Interviewer: The target is a phage virion morphogenesis protein from Parvibaculaceae, and what we have may be one domain of it.
Target sequence: MTGVSMELSIDDASVLAGLDALTDFSRDQSEVMDDIGASMVISTQQRFELGVGPDGTPWQPSERAEEVSGQTLIDTARLVQSITHEPGPSDVVWGTDVIYALPHQEGMTIHAKGGGSLRFRLPGGGFANVSSVDLPARPFLGVNGEDDALISEMFIEAILDRYNGAPGGAGGARP
Starting binder, the first working design: RDFALAVRLRYDPDRPTLSAEIEPRPARDPVVLPADLFDNDPLPGPRRLWQGPDGTFYLEEIR

Backbone model:
Amino acid sequence: MTGVSMELSIDDASVLAGLDALTDFSRDQSEVMDDIGASMVISTQQRFELGVGPDGTPWQPSERAEEVSGQTLIDTARLVQSITHEPGPSDVVWGTDVIYALPHQEGMTIHAKGGGSLRFRLPGGGFANVSSVDLPARPFLGVNGEDDALISEMFIEAILDRYNGAPGGAGGARP
Amino acid sequence: RDFALAVRLRYDPDRPTLSAEIEPRPARDPVVLPADLFDNDPLPGPRRLWQGPDGTFYLEEIR
Repeated sequence: MTGVSMELSIDDASVLAGLDALTDFSRDQSEVMDDIGASMVISTQQRFELGVGPDGTPWQPSERAEEVSGQTLIDTARLVQSITHEPGPSDVVWGTDVIYALPHQEGMTIHAKGGGSLRFRLPGGGFANVSSVDLPARPFLGVNGEDDALISEMFIEAILDRYNGAPGGAGGARP
Repeated sequence: RDFALAVRLRYDPDRPTLSAEIEPRPARDPVVLPADLFDNDPLPGPRRLWQGPDGTFYLEEIR
């Protein structure tokens, strides 16, 4: 069998470099994920300073904070300082390794084990024995509209920067 | 590392989408709690927080 074949080639190395950069980005977004995570850690920590949830709703004030400084949960510095992020190639995680974060985030009734009692000092003096303690929800983790806009902007900018910033003649593509 | 509570933002290049989910991890072992978690000041002494099989949190004074 005889035939004629023709080969076509793309000569624009800057277009090829741009497409290669986008392909690499589709497989590894860890740089932008790291930037997003760092921004979300800051956003999360600011909620503790302001005493608000992701939706801007103020947390319930604590009786202890009202006596001392007027800031809710002033002694939660361990929780705030534990907030970190970890980027991956196609994701990022931000949060805390502190196990009591869940009662803080969602609120819950915590019970004395074995049907006993828990002893607490009262704000005006004296103490109470109780069988349970109610923690109100004081949410701090979440993505609000401002966060969503920022995440979207950072991701889009990363796409544009990769394509436009790819060097003309990337690697050995140019003689 | 081992997050107890976190948000995961994920990019799926095949759809493409960005999605975010809160990921709690159930407590396996009791943890000694700091006193400053509570609105009211607890009496001195360590406390242990643990989670039962139905998801209920329990607190005990360690004596």
Everything said here about structure and binding comes from a structure prediction model, not from measurement, and real binding may differ.

Interviewer: Is the variant with leucine 59 to valine and arginine 63 to histidine expected to increase the affinity of the binder for the target?

Designer: No; no change is expected, so the working design stays as it is. Leu59 is on the binder's last strand, bonded through its backbone to the target's His111 and Lys113, with its side chain on the target's Leu118. Val59 keeps all of that and also meets Ile110. My inference is that a shorter side chain serves here because it is still greasy. Residue 63, at the tail, has no steady contact as arginine or as histidine.

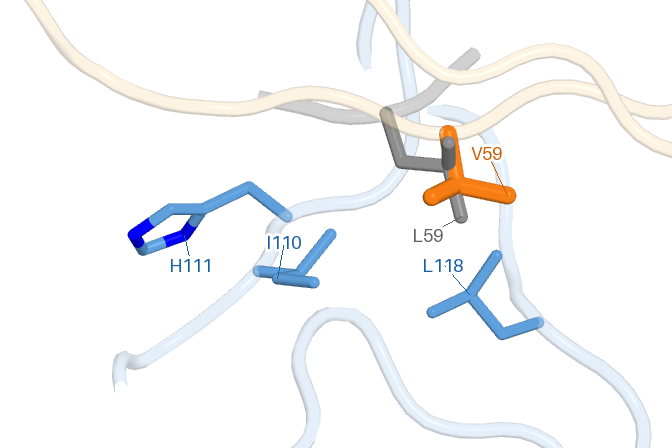
Leucine 59 to valine, with the old side chain in gray, the new one in orange and the target's Ile110, His111 and Leu118 in blue. These views use one predicted model apiece and draw its polar contacts as dashes; only those that persist from model to model count as bonds in the text.

Interviewer: Quick sanity check on leucine 9 to glutamate with glutamate 61 to lysine: gain, loss, or wash?

Designer: Loss, by prediction, so neither is kept. Leu9 is on the binder's first strand, in a greasy patch of the target made by Ile36, Val92, Trp94 and Ile151. Glu9 keeps the backbone bond to Val92 but touches only Trp94 and Ile151. Glu61, near the other end, has a salt bridge with the target's Arg119, and Lys61 finds no steady partner. A charge in a greasy patch and a lost ion pair could each cost binding; the variant can't separate them.

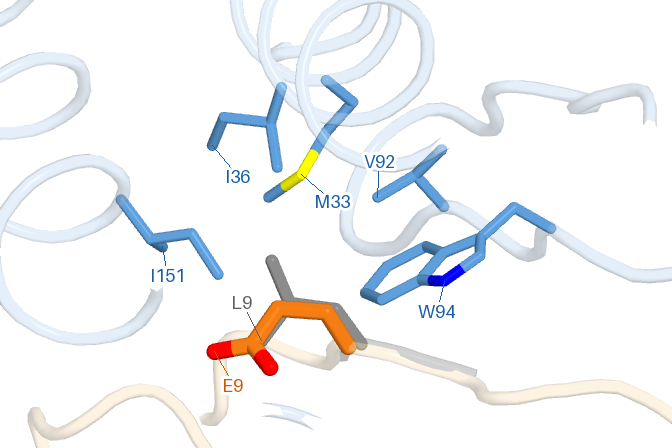
Leucine 9 to glutamate, beside the target's Met33, Ile36, Val92, Trp94 and Ile151.

Interviewer: Rate leucine 37 to phenylalanine plus asparagine 40 to aspartate as positive, negative, or null for affinity.

Designer: Positive, most likely, and both substitutions carry forward. They share a loop. Leu37 touches only the target's Tyr100, while Phe37 also reaches His104, Ile110 and Leu135. The larger aromatic surface probably helps. Asp40 is harder to credit, since it sits close to the target's Glu63, which has the same charge. The two arrive together, so the gain can't be assigned to either alone.

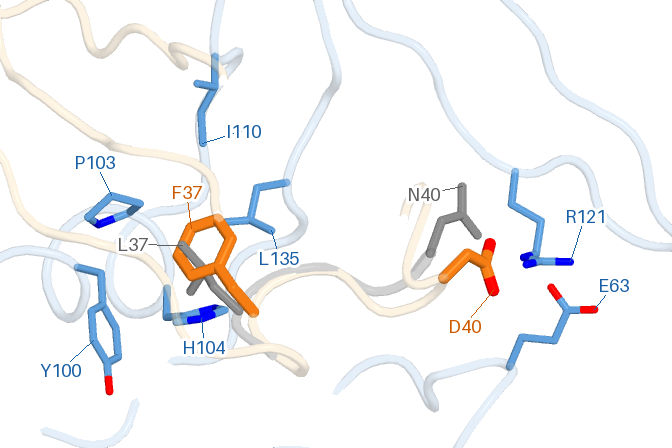
Leucine 37 to phenylalanine and asparagine 40 to aspartate, near the target's Glu63, Tyr100, His104, Ile110 and Leu135.

Interviewer: I'm curious whether aspartate 39 to asparagine with threonine 56 to serine leaves the target bound more firmly than the working design does.

Designer: No, less firmly, according to the model, and both are dropped. Asp39, in the same loop, forms a salt bridge with the target's Arg138, and its backbone bonds to Arg64. Asn39 has neither, and its backbone bonds to Leu73 instead. Asparagine carries no charge, so losing the ion pair is a likely part of the cost. Thr56 has only a marginal contact with His111, and Ser56 has none that lasts.

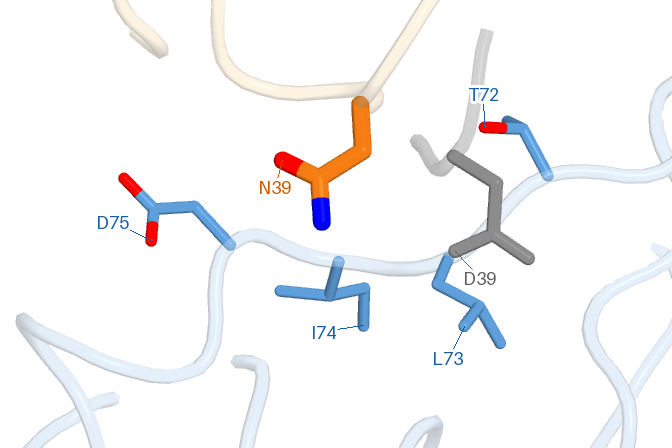
Aspartate 39 to asparagine, with the old binder laid onto the new pose, near the target's Thr72, Leu73, Ile74 and Asp75.

Interviewer: Judge the variant with leucine 9 to glutamine and phenylalanine 57 to tyrosine: does binding to the target drop?

Designer: Yes, it is predicted to drop, and the working design is unchanged. Gln9 is uncharged, yet it loses the same contacts as glutamate did, those with the target's Ile36 and the side of Val92. Phe57, on the last strand, sits among Leu102, Pro103, Met108 and Ile110. Tyr57 gives up Leu102 and gains Ile99, including a hydrogen bond to that residue's backbone. Polarity at position 9 is a plausible culprit, though not an isolated one.

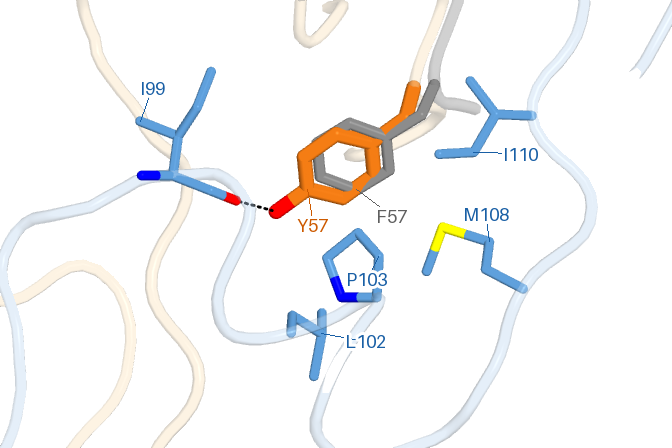
Phenylalanine 57 to tyrosine, among the target's Ile99, Leu102, Pro103, Met108 and Ile110.

Interviewer: True or false: isoleucine 22 to alanine together with aspartate 36 to tyrosine would boost the binder's affinity for the target.

Designer: False; affinity is expected to go down, and neither is adopted. Ile22, on the second strand, only grazes the target's Gln105, Leu141 and Gly142, and Ala22 has no steady contact. Asp36, in the loop before Phe37, bonds to the backbone of Thr76 despite the nearby like charge of Asp75. Tyr36 eases that clash of charges but keeps contact only with Asp75. The lost hydrogen bond may matter more than the relief.

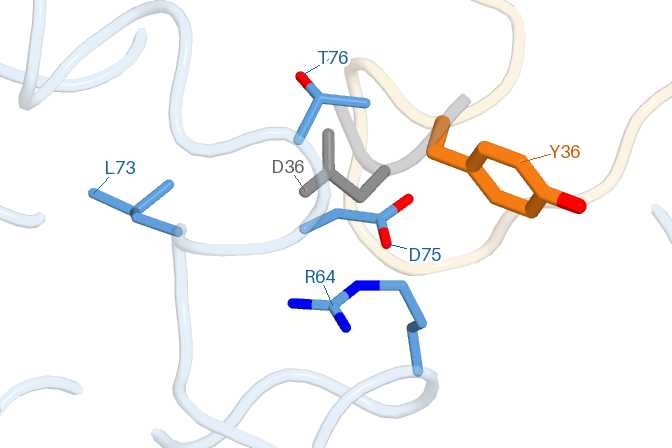
Aspartate 36 to tyrosine, near the target's Arg64, Leu73, Asp75 and Thr76.

Interviewer: Is the pair phenylalanine 38 to leucine and aspartate 40 to valine expected to increase the binder's affinity?

Designer: No; a decrease is expected, so both are set aside. Phe38 rests on the target's Phe120, Val133 and Leu135. Leu38 has only passing contact with Ile110 and Leu135. Val40, meanwhile, leaves Glu63 and settles on Phe120 and Val133, part of the surface Phe38 had used. One reading is that the smaller valine doesn't make up for the lost aromatic ring.

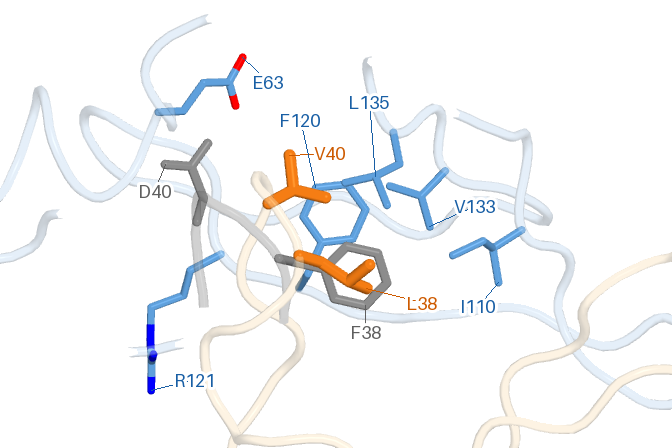
Phenylalanine 38 to leucine and aspartate 40 to valine, near the target's Glu63, Phe120, Val133 and Leu135.

Interviewer: Leucine 5 to asparagine, with aspartate 40 to alanine: gain, loss, or wash?

Designer: Loss, and a large one in the prediction; the working design stands. Leu5, on the first strand, lies against the target's Ala101, Leu102, Gln105 and Leu141. Asn5 keeps its backbone bonds to Thr96 but loses Ala101 and Gln105. Ala40 swaps Glu63 for Phe120. A polar amide in a mostly greasy pocket is the likelier source of the damage, though the two changes come together.

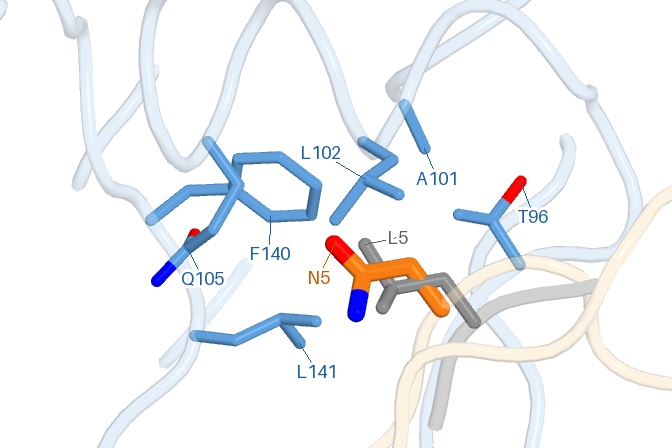
Leucine 5 to asparagine, facing the target's Thr96, Ala101, Leu102, Gln105 and Leu141.

Interviewer: Rate tyrosine 11 to proline plus phenylalanine 38 to valine as positive, negative, or null.

Designer: Negative, most likely, and neither goes forward. Tyr11, at the end of the first strand, touches the target's Gln29 and Phe155 and pairs with Ser90 through its backbone. Pro11 keeps just a faint contact with Ser90, which fits proline's poor aptitude for strand pairing. Val38 still meets Val133 and Leu135 but, like leucine before it, loses Phe120. Either change could contribute.

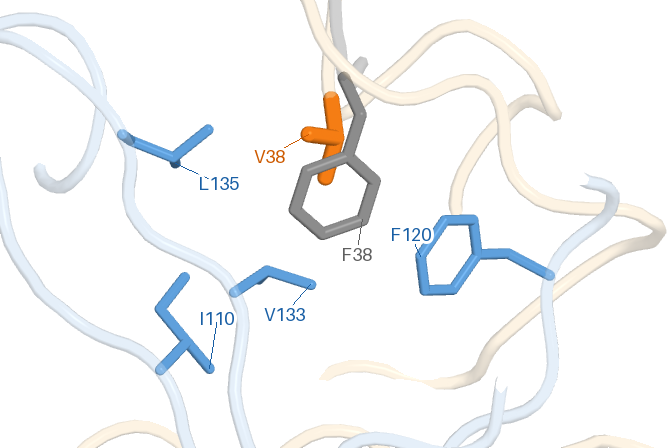
Phenylalanine 38 to valine, near the target's Phe120, Val133 and Leu135.

Interviewer: Does arginine 8 to tryptophan, with glutamate 61 to glycine, leave the target bound more firmly than the working design does? I'd appreciate your insight.

Designer: No, less firmly, if the model is right, so both are left out. Arg8, on the first strand, forms a salt bridge with the target's Asp91 and lies on Val93. Trp8 still touches both and hydrogen-bonds to Asp91, but it has no charge to offer, which may explain part of the loss. Glu61 has only a weak contact with Arg119 in the working design, and Gly61 just grazes Ser117 and Leu118.

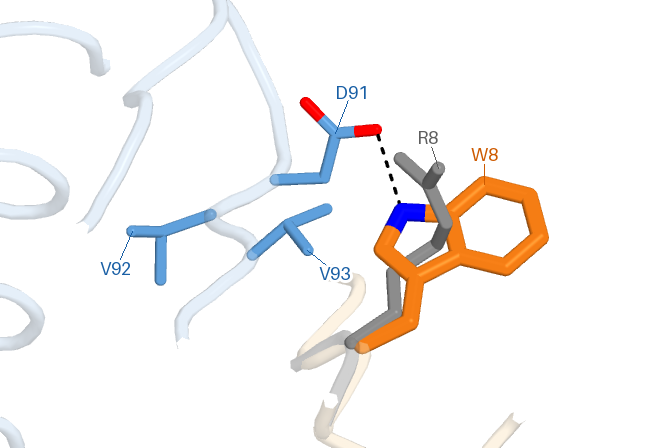
Arginine 8 to tryptophan, beside the target's Asp91, Val92 and Val93.

Interviewer: Now arginine 8 to alanine with leucine 9 to methionine. Does binding to the target drop?

Designer: Yes, it drops in the prediction, and the working design keeps Arg8 and Leu9. Met9 retains every contact Leu9 has and adds the target's Met33. Ala8 loses the salt bridge with Asp91 and barely meets Val92 and Val93. That makes the missing positive charge the natural suspect, as it was with tryptophan, but methionine isn't tested by itself.

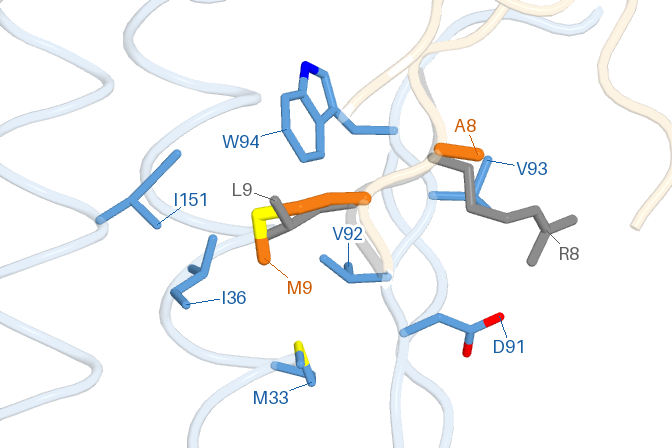
Arginine 8 to alanine and leucine 9 to methionine, near the target's Met33, Ile36, Asp91, Val93 and Ile151.

Interviewer: True or false: isoleucine 22 to alanine and phenylalanine 38 to tyrosine would boost affinity.

Designer: False; affinity is predicted to go down, and both are rejected. Tyr38 keeps the ring and still touches the target's Val133 and Leu135, yet it loses Phe120, just as leucine and valine did. The added polar hydroxyl may sit poorly on this greasy surface. Ala22 again gives up the slight contacts of Ile22, so its share of the loss stays open.

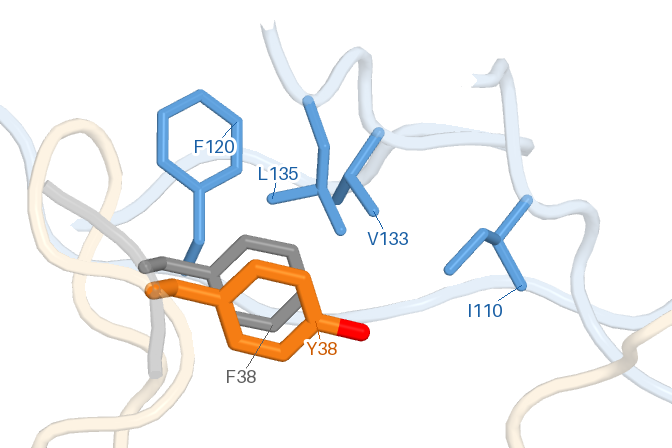
Phenylalanine 38 to tyrosine, near the target's Phe120, Val133 and Leu135.

Interviewer: Is the variant with phenylalanine 57 to isoleucine and leucine 59 to lysine expected to increase affinity?

Designer: No; a decrease is expected, and neither is retained. Both residues are on the last strand, and here the whole binder shifts on the target. Ile57 loses Leu102, Pro103, Met108, Ile110 and its backbone bond to His111, and touches Leu73 instead. Lys59 has no steady contact left. A charged lysine suits the greasy spot by Ile110 and Leu118 badly, which may help unseat the strand, but the two effects can't be separated.

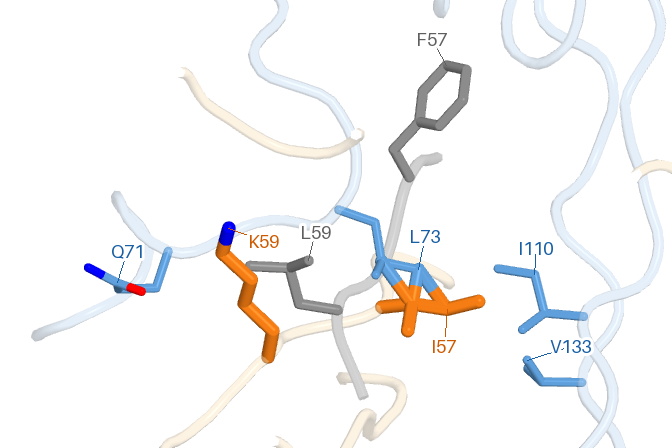
Phenylalanine 57 to isoleucine and leucine 59 to lysine, with the old binder laid onto the new pose, near the target's Gln71, Leu73, Ile110 and Val133.

Interviewer: Sanity check on valine 7 to phenylalanine with leucine 43 to proline: gain, loss, or wash?

Designer: Loss, in the model's view, so the working design holds. Phe7, on the first strand, keeps the backbone bond to the target's Trp94 and the contact with Leu141, and adds Gly142 and Val143. Leu43, in a loop, touches Phe127, and Pro43 touches nothing steadily. The contacts alone don't say which change hurts: more surface at position 7 comes with a worse result overall.

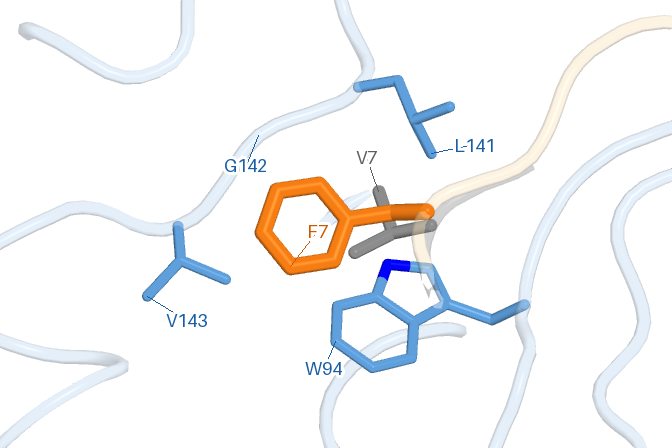
Valine 7 to phenylalanine, beside the target's Trp94, Leu141, Gly142 and Val143.

Interviewer: How do you rate proline 42 to isoleucine plus leucine 43 to tyrosine: positive, negative, or null?

Designer: Null, most likely, and the working design keeps Pro42 and Leu43. In this loop, Pro42 sits on the target's Phe120, and Ile42 moves to Arg121. Leu43 sits on Phe127, and Tyr43 moves to Arg119. Each residue trades one neighbor for another, which fits an even result. It also suggests that the contact between residue 43 and Phe127 can be replaced.

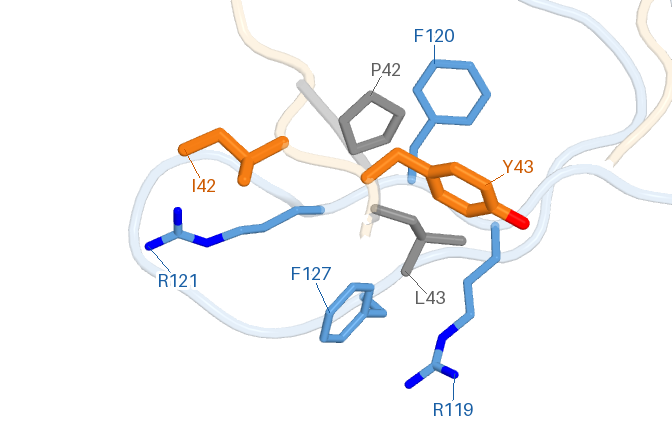
Proline 42 to isoleucine and leucine 43 to tyrosine, near the target's Arg119, Phe120, Arg121 and Phe127.

Interviewer: I'm curious about alanine 4 to leucine with tryptophan 50 to glutamate. Is the target bound more firmly than by the working design?

Designer: Yes, more firmly, by prediction, and both substitutions join the working design. Leu4, on the first strand, keeps the same partners as Ala4: backbone bonds to the target's Thr96 and contacts with Asp97 and Ile99. Trp50, on the fourth strand, lies on Lys113, and Glu50 adds a salt bridge to it. Opposite charges make that a sensible reason for the gain, but leucine 4 could contribute too.

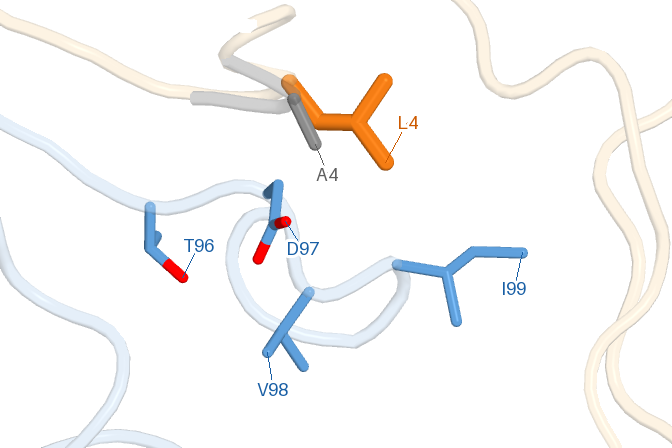
Alanine 4 to leucine, near the target's Thr96, Asp97, Val98 and Ile99.

Interviewer: Judge alanine 20 to arginine with aspartate 36 to alanine: does binding drop?

Designer: Yes, it is expected to drop, so neither is taken up. Ala20, on the second strand, barely meets the target's Val143. Arg20 rests on it and forms a salt bridge with Asp148. Asp36 now has only a faint contact with Ile74, and Ala36 has none. Those contacts don't explain the loss. Elsewhere, Arg1 comes off Thr84 and Glu61 comes off Leu118, but whether that is the cause is unclear.

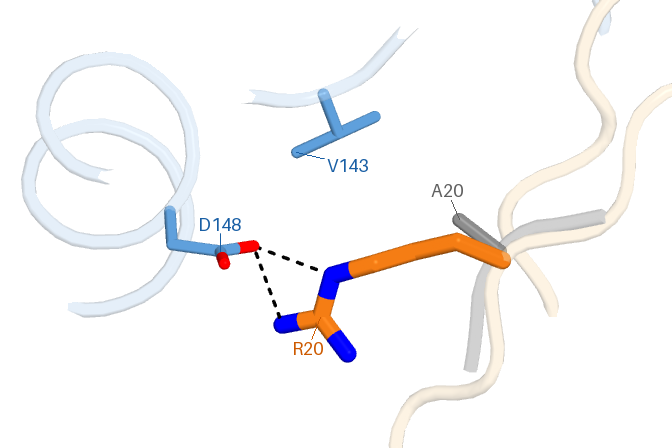
Alanine 20 to arginine, near the target's Val143 and Asp148.

Interviewer: Which design comes out on top?

Designer: The one carrying leucine 37 to phenylalanine, asparagine 40 to aspartate, alanine 4 to leucine and tryptophan 50 to glutamate. It is predicted to bind far better than the starting design, and its modelled interface is confident.
Final sequence: RDFLLAVRLRYDPDRPTLSAEIEPRPARDPVVLPADFFDDDPLPGPRRLEQGPDGTFYLEEIR

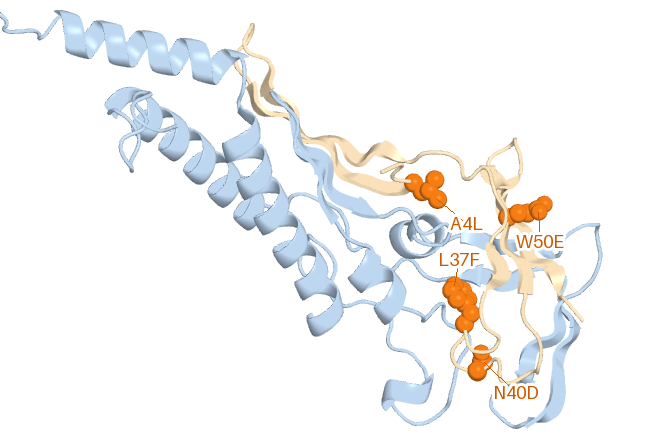
The whole final complex, with the target in pale blue, the binder in pale orange and the side chains that differ from the start as orange spheres.

Interviewer: So what does this target want from a binder?

Designer: The predictions favor a first strand that pairs, backbone to backbone, with the target's stretch from Ser90 to Thr96. Along it, positions 5 and 9 call for greasy side chains: asparagine at 5, and glutamate or glutamine at 9, all appear in weaker variants. Position 8 favors arginine, facing Asp91. Proline at 11 is best avoided, with the caveat that it was paired with a change at 38.

On the last strand, phenylalanine 57 fills a greasy pocket, and neither tyrosine nor isoleucine does as well in the pairs tried. Position 59 accepts leucine or valine; lysine looks unsuitable. In the loop, phenylalanine is favored at 37 and 38, with leucine, valine and tyrosine all weaker at 38. Keep aspartate at 39, near Arg138 and Arg64, and glutamate at 50, opposite Lys113.

Most of these substitutions were tried in pairs, so the lessons are leanings, not proofs. And a new contact is no guarantee: phenylalanine 7 and arginine 20 both add some, in variants predicted to bind less well.